The target was a penicillin-binding C-terminal domain-containing protein from the Bacteroidota/Chlorobiota group.

Target sequence: MAPGVAALTAPPDTLRSSATTGTPLIRALPAQLNNKPVSRYVLLEAPALSGVAGRSFAWIPEGTTPGTHDVRFRAQHPNAEPDTLVLRIELTS

Starting binder sequence: QSESKKRRLLRRVKQLYDEAKKYFDDGDDPTTDELENKFEKLIKSVPRGATIEELRKVVEEFLKEFADDDDEKADIFRAALQVLLSYLRR

Predicted complex (target, then binder):
Amino acid sequence: MAPGVAALTAPPDTLRSSATTGTPLIRALPAQLNNKPVSRYVLLEAPALSGVAGRSFAWIPEGTTPGTHDVRFRAQHPNAEPDTLVLRIELTS
Amino acid sequence: QSESKKRRLLRRVKQLYDEAKKYFDDGDDPTTDELENKFEKLIKSVPRGATIEELRKVVEEFLKEFADDDDEKADIFRAALQVLLSYLRR
Repeated sequence: MAPGVAALTAPPDTLRSSATTGTPLIRALPAQLNNKPVSRYVLLEAPALSGVAGRSFAWIPEGTTPGTHDVRFRAQHPNAEPDTLVLRIELTS
Repeated sequence: QSESKKRRLLRRVKQLYDEAKKYFDDGDDPTTDELENKFEKLIKSVPRGATIEELRKVVEEFLKEFADDDDEKADIFRAALQVLLSYLRR
């Protein structure tokens, strides 16, 4: 079932951003995902000092190790099942 | 000291909010001015001896004030406050 499992769950869309330690990051998240409008995002997995409201994400990467950090969101659609979005952040010092 | 760490965090959250204001570029909009004034009052209203719990309550009450406001400009402001809450939850 390994290939069938991948076919049953669509891979999440992945956005990329860069951030520098100690500097706040603000990212506008897509207004549309999988050809559907997004009314708001909800955090599923996120680092400390991060937050989301509506389609706006904010993060203060204080005390976070440089490297790749993934933030996972549930994208809520007005008349459809939610989707998952991944924001992949490359954090440099 | 604990108060220094809180002040540093509040400064970073204000820095985040100031950066975010560039997105709604609407300085003569009364709603935007009201949000800016409320956020600055929040930052300035934190007592020097405030406990983590007291600060959390102030932030939570402030967010509750905007809970029914479906304004995209307010979303950036709310996101910054959610960052602050993330710290205050420990």

All structures and effects described here are unverified predictions from computer modelling, not measurements.

## Trial 1: position 79

Against the target, the p.Ala79Ile form was predicted to perform far worse than the parent, the starting binder. Ala79, in the binder's helix 4, had rested against Val52 and Ser56 of the target. With isoleucine, the model could not place the binder reliably. The helix probably lay too close to these strand residues to admit a branched side chain.

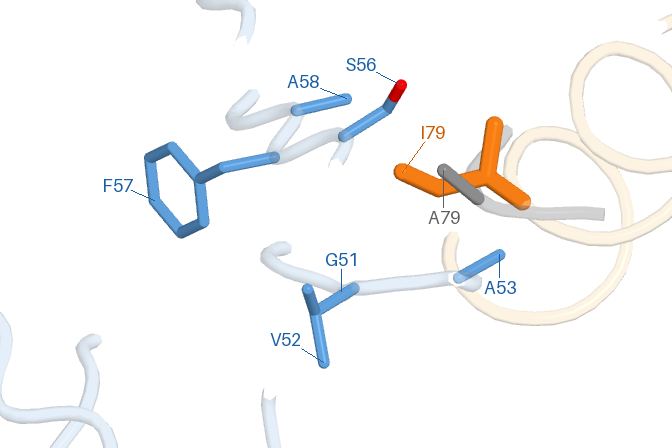
The p.Ala79Ile site with target Val52, Ser56 and Ala58, showing the old side chain in gray, the new one in orange and target residues in blue. Each close-up shows one of several predicted models, with close polar atoms joined by dashes; the text follows the consensus of the predictions, so the two can differ.

## Trial 2: position 16

Compared with the parent, p.Leu16Gln was predicted to reduce affinity. Leu16, in the binder's helix 1, had touched the target's Pro24, Ile26 and Ala58. Glutamine kept Pro24 and Ile26, exchanged Ala58 for Ile60 and hydrogen-bonded to the backbone of target Trp59. That bond apparently did not repay the cost of putting a polar amide in a nonpolar patch.

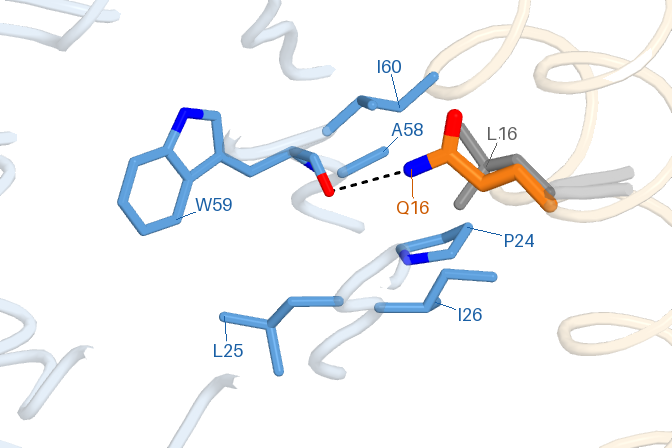
Close-up of p.Leu16Gln with target Pro24, Ile26, Ala58, Trp59 and Ile60.

## Trial 3: positions 12, 79 and 83

The predicted effect of combining p.Arg12Ser, p.Ala79Met and p.Val83Thr was a large decrease in binding, and the pose became uncertain. In the parent's helix 1, Arg12 had touched target Ile60, formed a salt bridge with Glu62 and hydrogen-bonded to the Gly22 backbone. Val83, in helix 4, had nestled among target Leu49, Ser50, Ala58 and Ile60. Serine lacked arginine's reach, methionine may have crowded position 79, and threonine added polarity at 83, but no single change could be blamed.

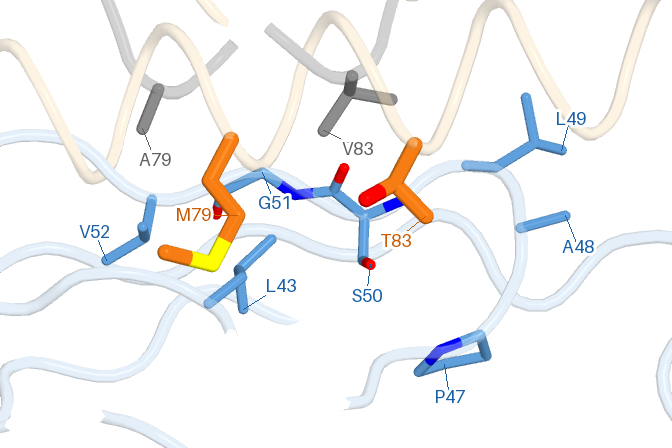
Close-up of p.Val83Thr and p.Ala79Met with target Leu49, Ser50, Gly51 and Val52, the variant laid onto the parent's pose.

## Trial 4: position 83

The p.Val83Phe form was predicted to bind far less well than the parent. Valine's fit among the target's Leu49, Ser50, Ala58 and Ile60 gave way to a complex with no dependable arrangement. Phenylalanine is also hydrophobic, so the likely problem was a ring too large for the space.

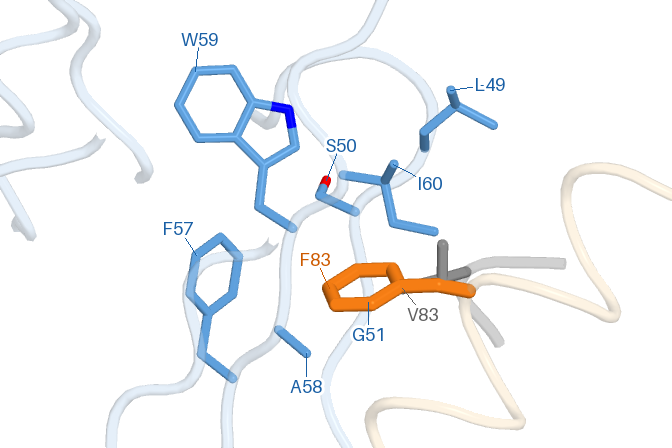
Close-up of p.Val83Phe with target Leu49, Ser50, Ala58 and Ile60.

## Trial 5: position 23

Relative to the parent, p.Tyr23Ser was predicted to leave affinity about the same. Tyr23, in the binder's helix 1, had leaned on target Ile26, whereas serine made no lasting contact. The ring evidently contributed little, perhaps because binder Leu16 and Ala20 also covered Ile26. The change was not kept.

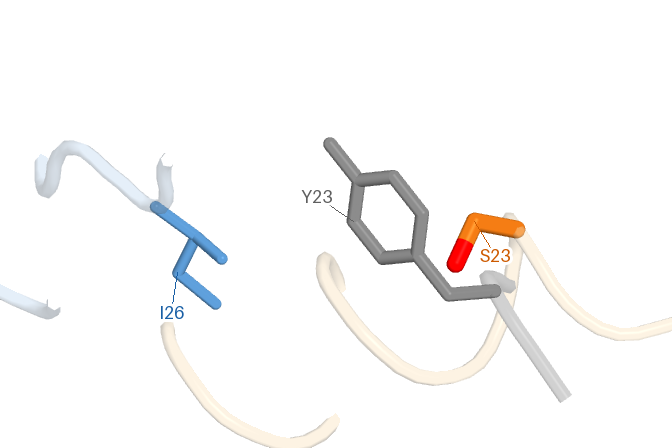
Close-up of p.Tyr23Ser with target Ile26.

## Trial 6: position 9

For p.Leu9Gln, the model indicated a decrease in binding relative to the parent. Leu9, in the binder's helix 1, had only grazed target Leu49, and glutamine had no persistent contact. So faint a contact did not fully explain the result; leucine may also have supported the binder's own fold.

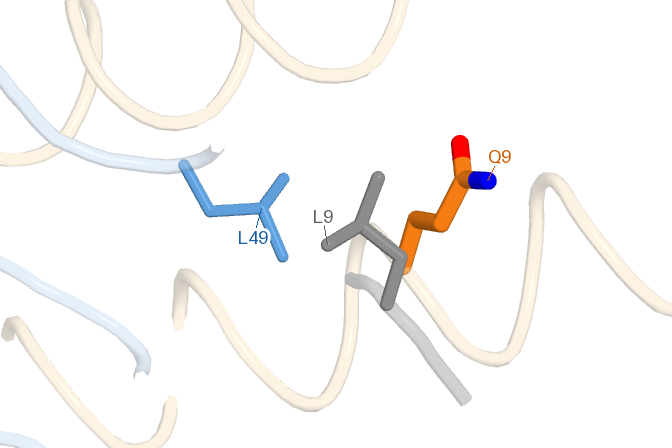
Close-up of p.Leu9Gln with target Leu49.

## Trial 7: position 80

Against the target, the p.Ala80Ser form was predicted to perform better than the parent. Ala80, in the binder's helix 4, had brushed target Ala58, and serine brushed both Ala58 and Ile26. Binder Ile76 gained contact with Ile26, while binder Leu16 and Gln82 lost their contacts with target Ala58 and Gly51, respectively. The benefit may have come from a small shift in how the helices sat, since serine itself touched so lightly. This variant became the parent.

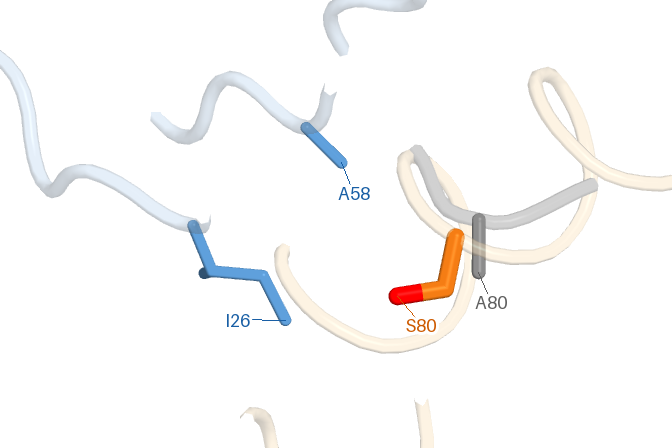
Close-up of p.Ala80Ser with target Ile26 and Ala58.

## Trial 8: position 3

Compared with the new parent, p.Glu3Ala was predicted to reduce affinity sharply. Neither residue, near the start of the binder's helix 1, engaged the target steadily. Even so, binder Arg12 lost contact with target Ile60, Tyr23 lost a hydrogen bond to the target's Ile26 backbone, and Ile76 came away from Ile26. The contacts did not reveal how this distant change caused those losses.

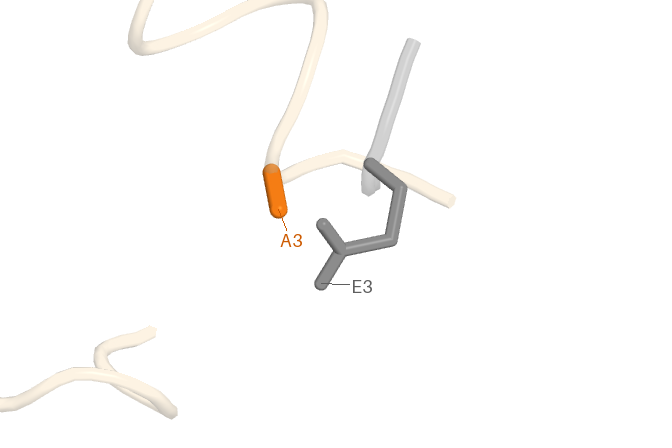
Close-up of p.Glu3Ala, with the old binder laid onto the new pose and no target residue near enough to draw.

## Trial 9: positions 76, 80 and 83

The computed effect of p.Ile76Met, p.Ser80Glu and p.Val83Leu together was a large drop in binding, with no trustworthy placement of the binder. Along the parent's helix 4, Ile76 had met target Ile26, Ser80 had skimmed Ile26 and Ala58, and Val83 had occupied the site between Leu49 and Ile60. All the replacements were longer, and glutamate brought a charge beside nonpolar residues. Crowding was plausible, although the individual effects could not be separated.

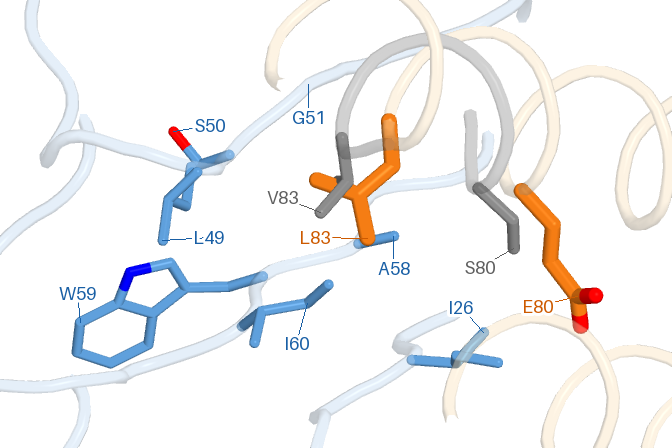
Close-up of p.Val83Leu and p.Ser80Glu with target Ile26, Leu49, Ala58 and Ile60.

## Trial 10: positions 19, 23 and 75

The form carrying p.Glu19Leu, p.Tyr23Lys and p.Asp75Glu was predicted to perform worse than the parent. In helix 1, Leu19 kept glutamate's contact with target Ile26 and added Pro24. Lys23 retained the hydrogen bond to the Ile26 backbone but lost tyrosine's packing there. In helix 4, Asp75 had touched target Ala53, whereas Glu75 reached Gly54 and hydrogen-bonded to Ser56 and the Arg55 backbone. Binder Gln82 also regained target Gly51. These added contacts left the decline unexplained, although new hydrogen bonds often merely replace bonds to water.

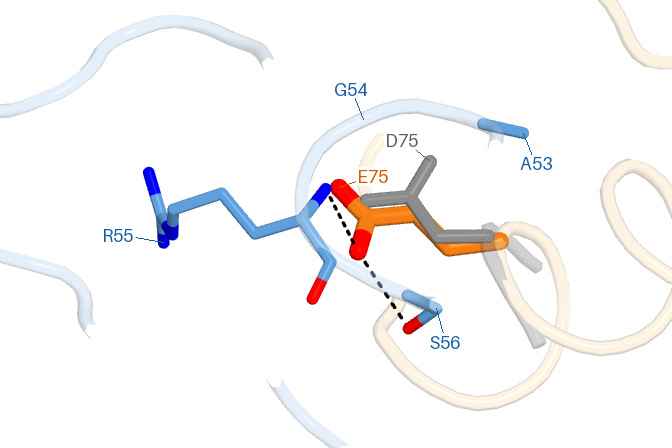
Close-up of p.Asp75Glu with target Ala53, Gly54, Arg55 and Ser56.

## Trial 11: positions 12, 23 and 27

Together, p.Arg12Tyr, p.Tyr23Thr and p.Gly27Glu were predicted to enhance affinity greatly over the parent. Tyr12 gave up arginine's hydrogen bond to target Gly22 and its salt bridge with Glu62. Instead it lay against Leu49, Ile60 and Glu62 and hydrogen-bonded to Glu62, while neighboring binder Arg11 took over the salt bridge. Binder Glu19 gained target Pro24, and Gln82 regained Gly51.

Thr23 lost tyrosine's contacts with target Ile26, and binder loop position 27 had no steady contact before or after. Tyr12 was a plausible contributor, since its ring could cover nonpolar surface while its hydroxyl served the carboxylate, but this trial did not isolate it. All three changes were carried into the new parent.

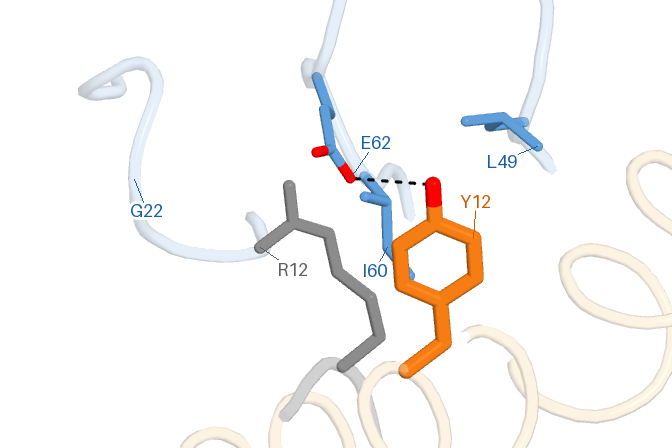
Close-up of p.Arg12Tyr with target Gly22, Leu49, Ile60 and Glu62.

## Trial 12: position 12

For p.Tyr12Gln, the predicted change from the parent was a large decrease in binding. Glutamine touched only target Ile60, losing Leu49 and the hydrogen bond to Glu62. The binder's Arg11 salt bridge and Glu19 contact with target Pro24 also disappeared. In exchange, binder Leu16 reached target Ile26 and Ala58, and binder Glu72 paired with target Arg55, but this did not compensate. The result suggested that tyrosine's ring and hydroxyl anchored this part of helix 1.

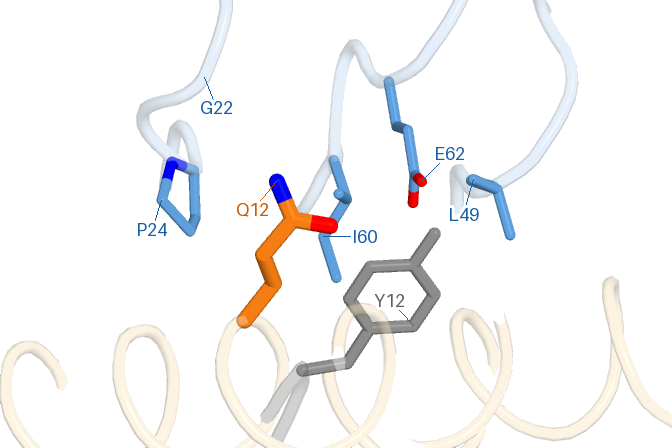
Close-up of p.Tyr12Gln with target Leu49, Ile60 and Glu62.

## Trial 13: position 87

Against the target, the p.Tyr87Leu form was predicted to perform on a par with the parent. Both side chains, late in the binder's helix 4, rested on target Leu49, although binder Ala79 lost contact with target Ser56 in the variant. Nonpolar cover for Leu49 seemed sufficient here, with no need for a ring. The parent kept Tyr87.

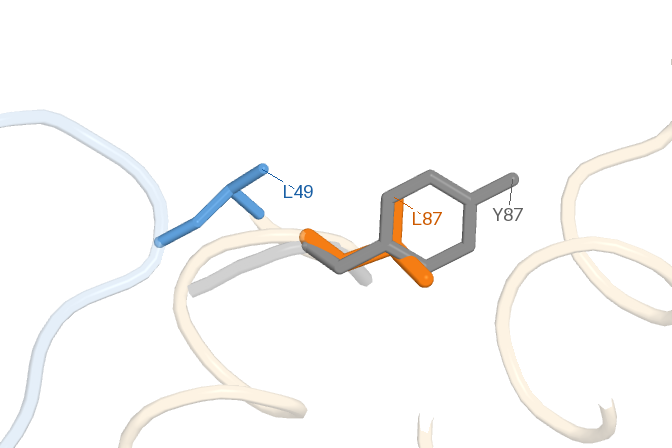
Close-up of p.Tyr87Leu with target Leu49.

## Trial 14: position 80

Compared with the parent, p.Ser80Arg was predicted to reduce affinity substantially. Serine had just reached target Ala58, whereas arginine pressed against Ile26. Binder Ile76 lost Ile26, and binder Tyr12 and Glu19 lost target Leu49 and Pro24, respectively, though binder Glu72 gained a salt bridge with target Arg55. A long, charged side chain probably disturbed the seating of both helices, consistent with the variant containing Glu80 in trial 9.

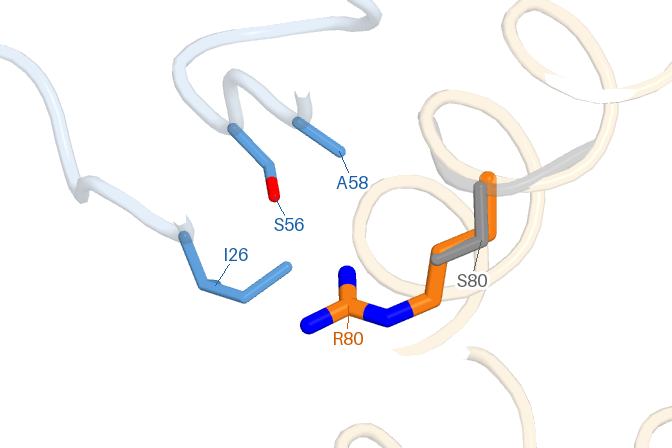
Close-up of p.Ser80Arg with target Ile26, Ser56 and Ala58.

## Trial 15: positions 16, 72 and 90

The modelled effect of p.Leu16Tyr, p.Glu72Ser and p.Arg90Leu was a large loss of binding relative to the parent. Leu16 had touched target Pro24 and Ile60, while tyrosine touched Pro24, Ile26 and Ala58. Position 72, in helix 4, grazed target Ser56 in both forms. At the binder's C-terminus, arginine had brushed target Ala48 and Leu49, and leucine brushed only Leu49.

The binder also lost the contacts of Arg11, Tyr12 and Glu19 with target Glu62, Leu49 and Pro24, respectively. The bulkier Tyr16 may have displaced helix 1, but it was not tested alone.

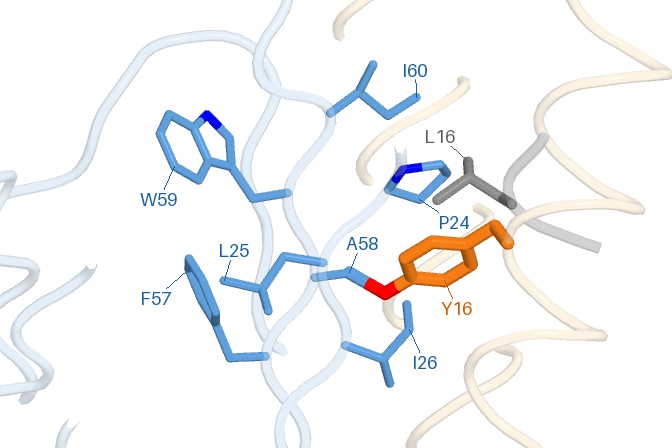
Close-up of p.Leu16Tyr with target Pro24, Ile26, Ala58 and Ile60.

## Trial 16: position 20

The p.Ala20Val form was predicted to bind far more weakly than the parent. Both residues, in helix 1, made only glancing contact with target Ile26. However, binder Arg11 lost its salt bridge, Tyr12 lost target Leu49, and Leu16 exchanged target Ile60 for Ile26. Binder Ser86 and Arg90 gained packing against Leu49. Valine's branching, less favorable in a helix than alanine's methyl group, may have shifted helix 1.

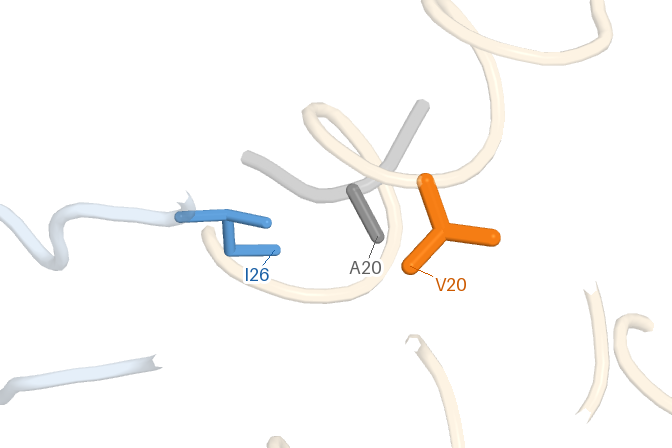
Close-up of p.Ala20Val with target Ile26.

## Trial 17: position 90

Relative to the parent, p.Arg90Gln was predicted to preserve affinity. Both side chains at the binder's C-terminus lightly touched the target's loop residues Ala48 and Leu49, so the positive charge seemed dispensable. The parent was retained.

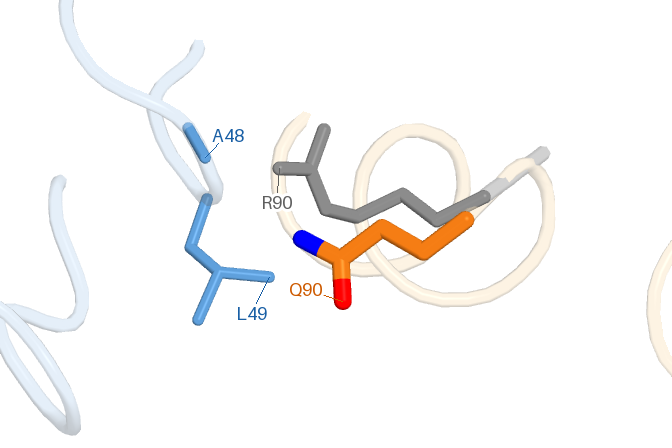
Close-up of p.Arg90Gln with target Ala48 and Leu49.

## The resulting design

The best design overall came from trial 11 and carried p.Arg12Tyr, p.Tyr23Thr, p.Gly27Glu and p.Ala80Ser. It was predicted to bind far better than the starting binder, with a confidently modelled interface.

Final binder sequence: QSESKKRRLLRYVKQLYDEAKKTFDDEDDPTTDELENKFEKLIKSVPRGATIEELRKVVEEFLKEFADDDDEKADIFRASLQVLLSYLRR

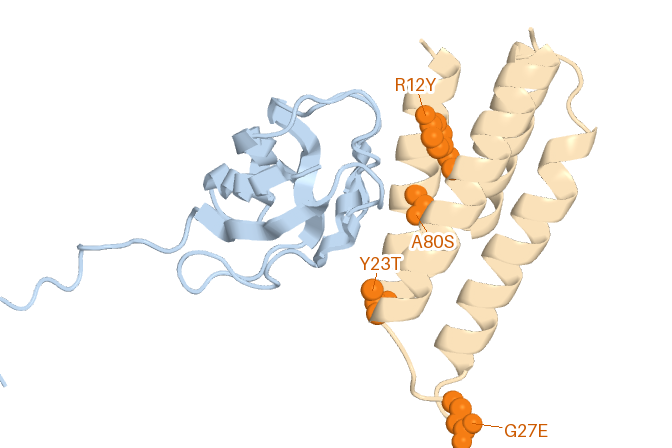
The whole final complex, with the target in pale blue, the binder in pale orange and side chains that differ from the start as orange spheres.

## What the target wanted

The predictions favored helices 1 and 4 lying closely over the target's nonpolar Pro24, Ile26, Leu49, Ala58 and Ile60. On binder helix 1, they favored tyrosine at 12, spanning target Leu49 and Ile60 and hydrogen-bonding to Glu62, with Arg11 alongside for the salt bridge. Position 16 suited a medium-sized aliphatic residue such as leucine, and position 20 suited alanine. Binder Gln15 and Glu19 completed the cover over target Pro24.

On binder helix 4, the predictions favored compact side chains: alanine at 79, serine at 80 and valine at 83. Around them, binder Ile76 met target Ile26, Asp75 and Gln82 met Ala53 and Gly51, and Ser86 hydrogen-bonded to the Leu49 backbone. Position 87 accepted tyrosine or leucine, position 90 accepted arginine or glutamine, and position 23 needed no ring.

The predictions argued against added bulk at binder positions 20, 79, 80 and 83, and against glutamine at 9, 12 or 16. They also favored keeping Glu3, despite its distance from the target. Extra hydrogen bonds or salt bridges did not in themselves improve predicted binding, and several of the largest declines coincided with losing the contacts around binder Arg11 and Tyr12.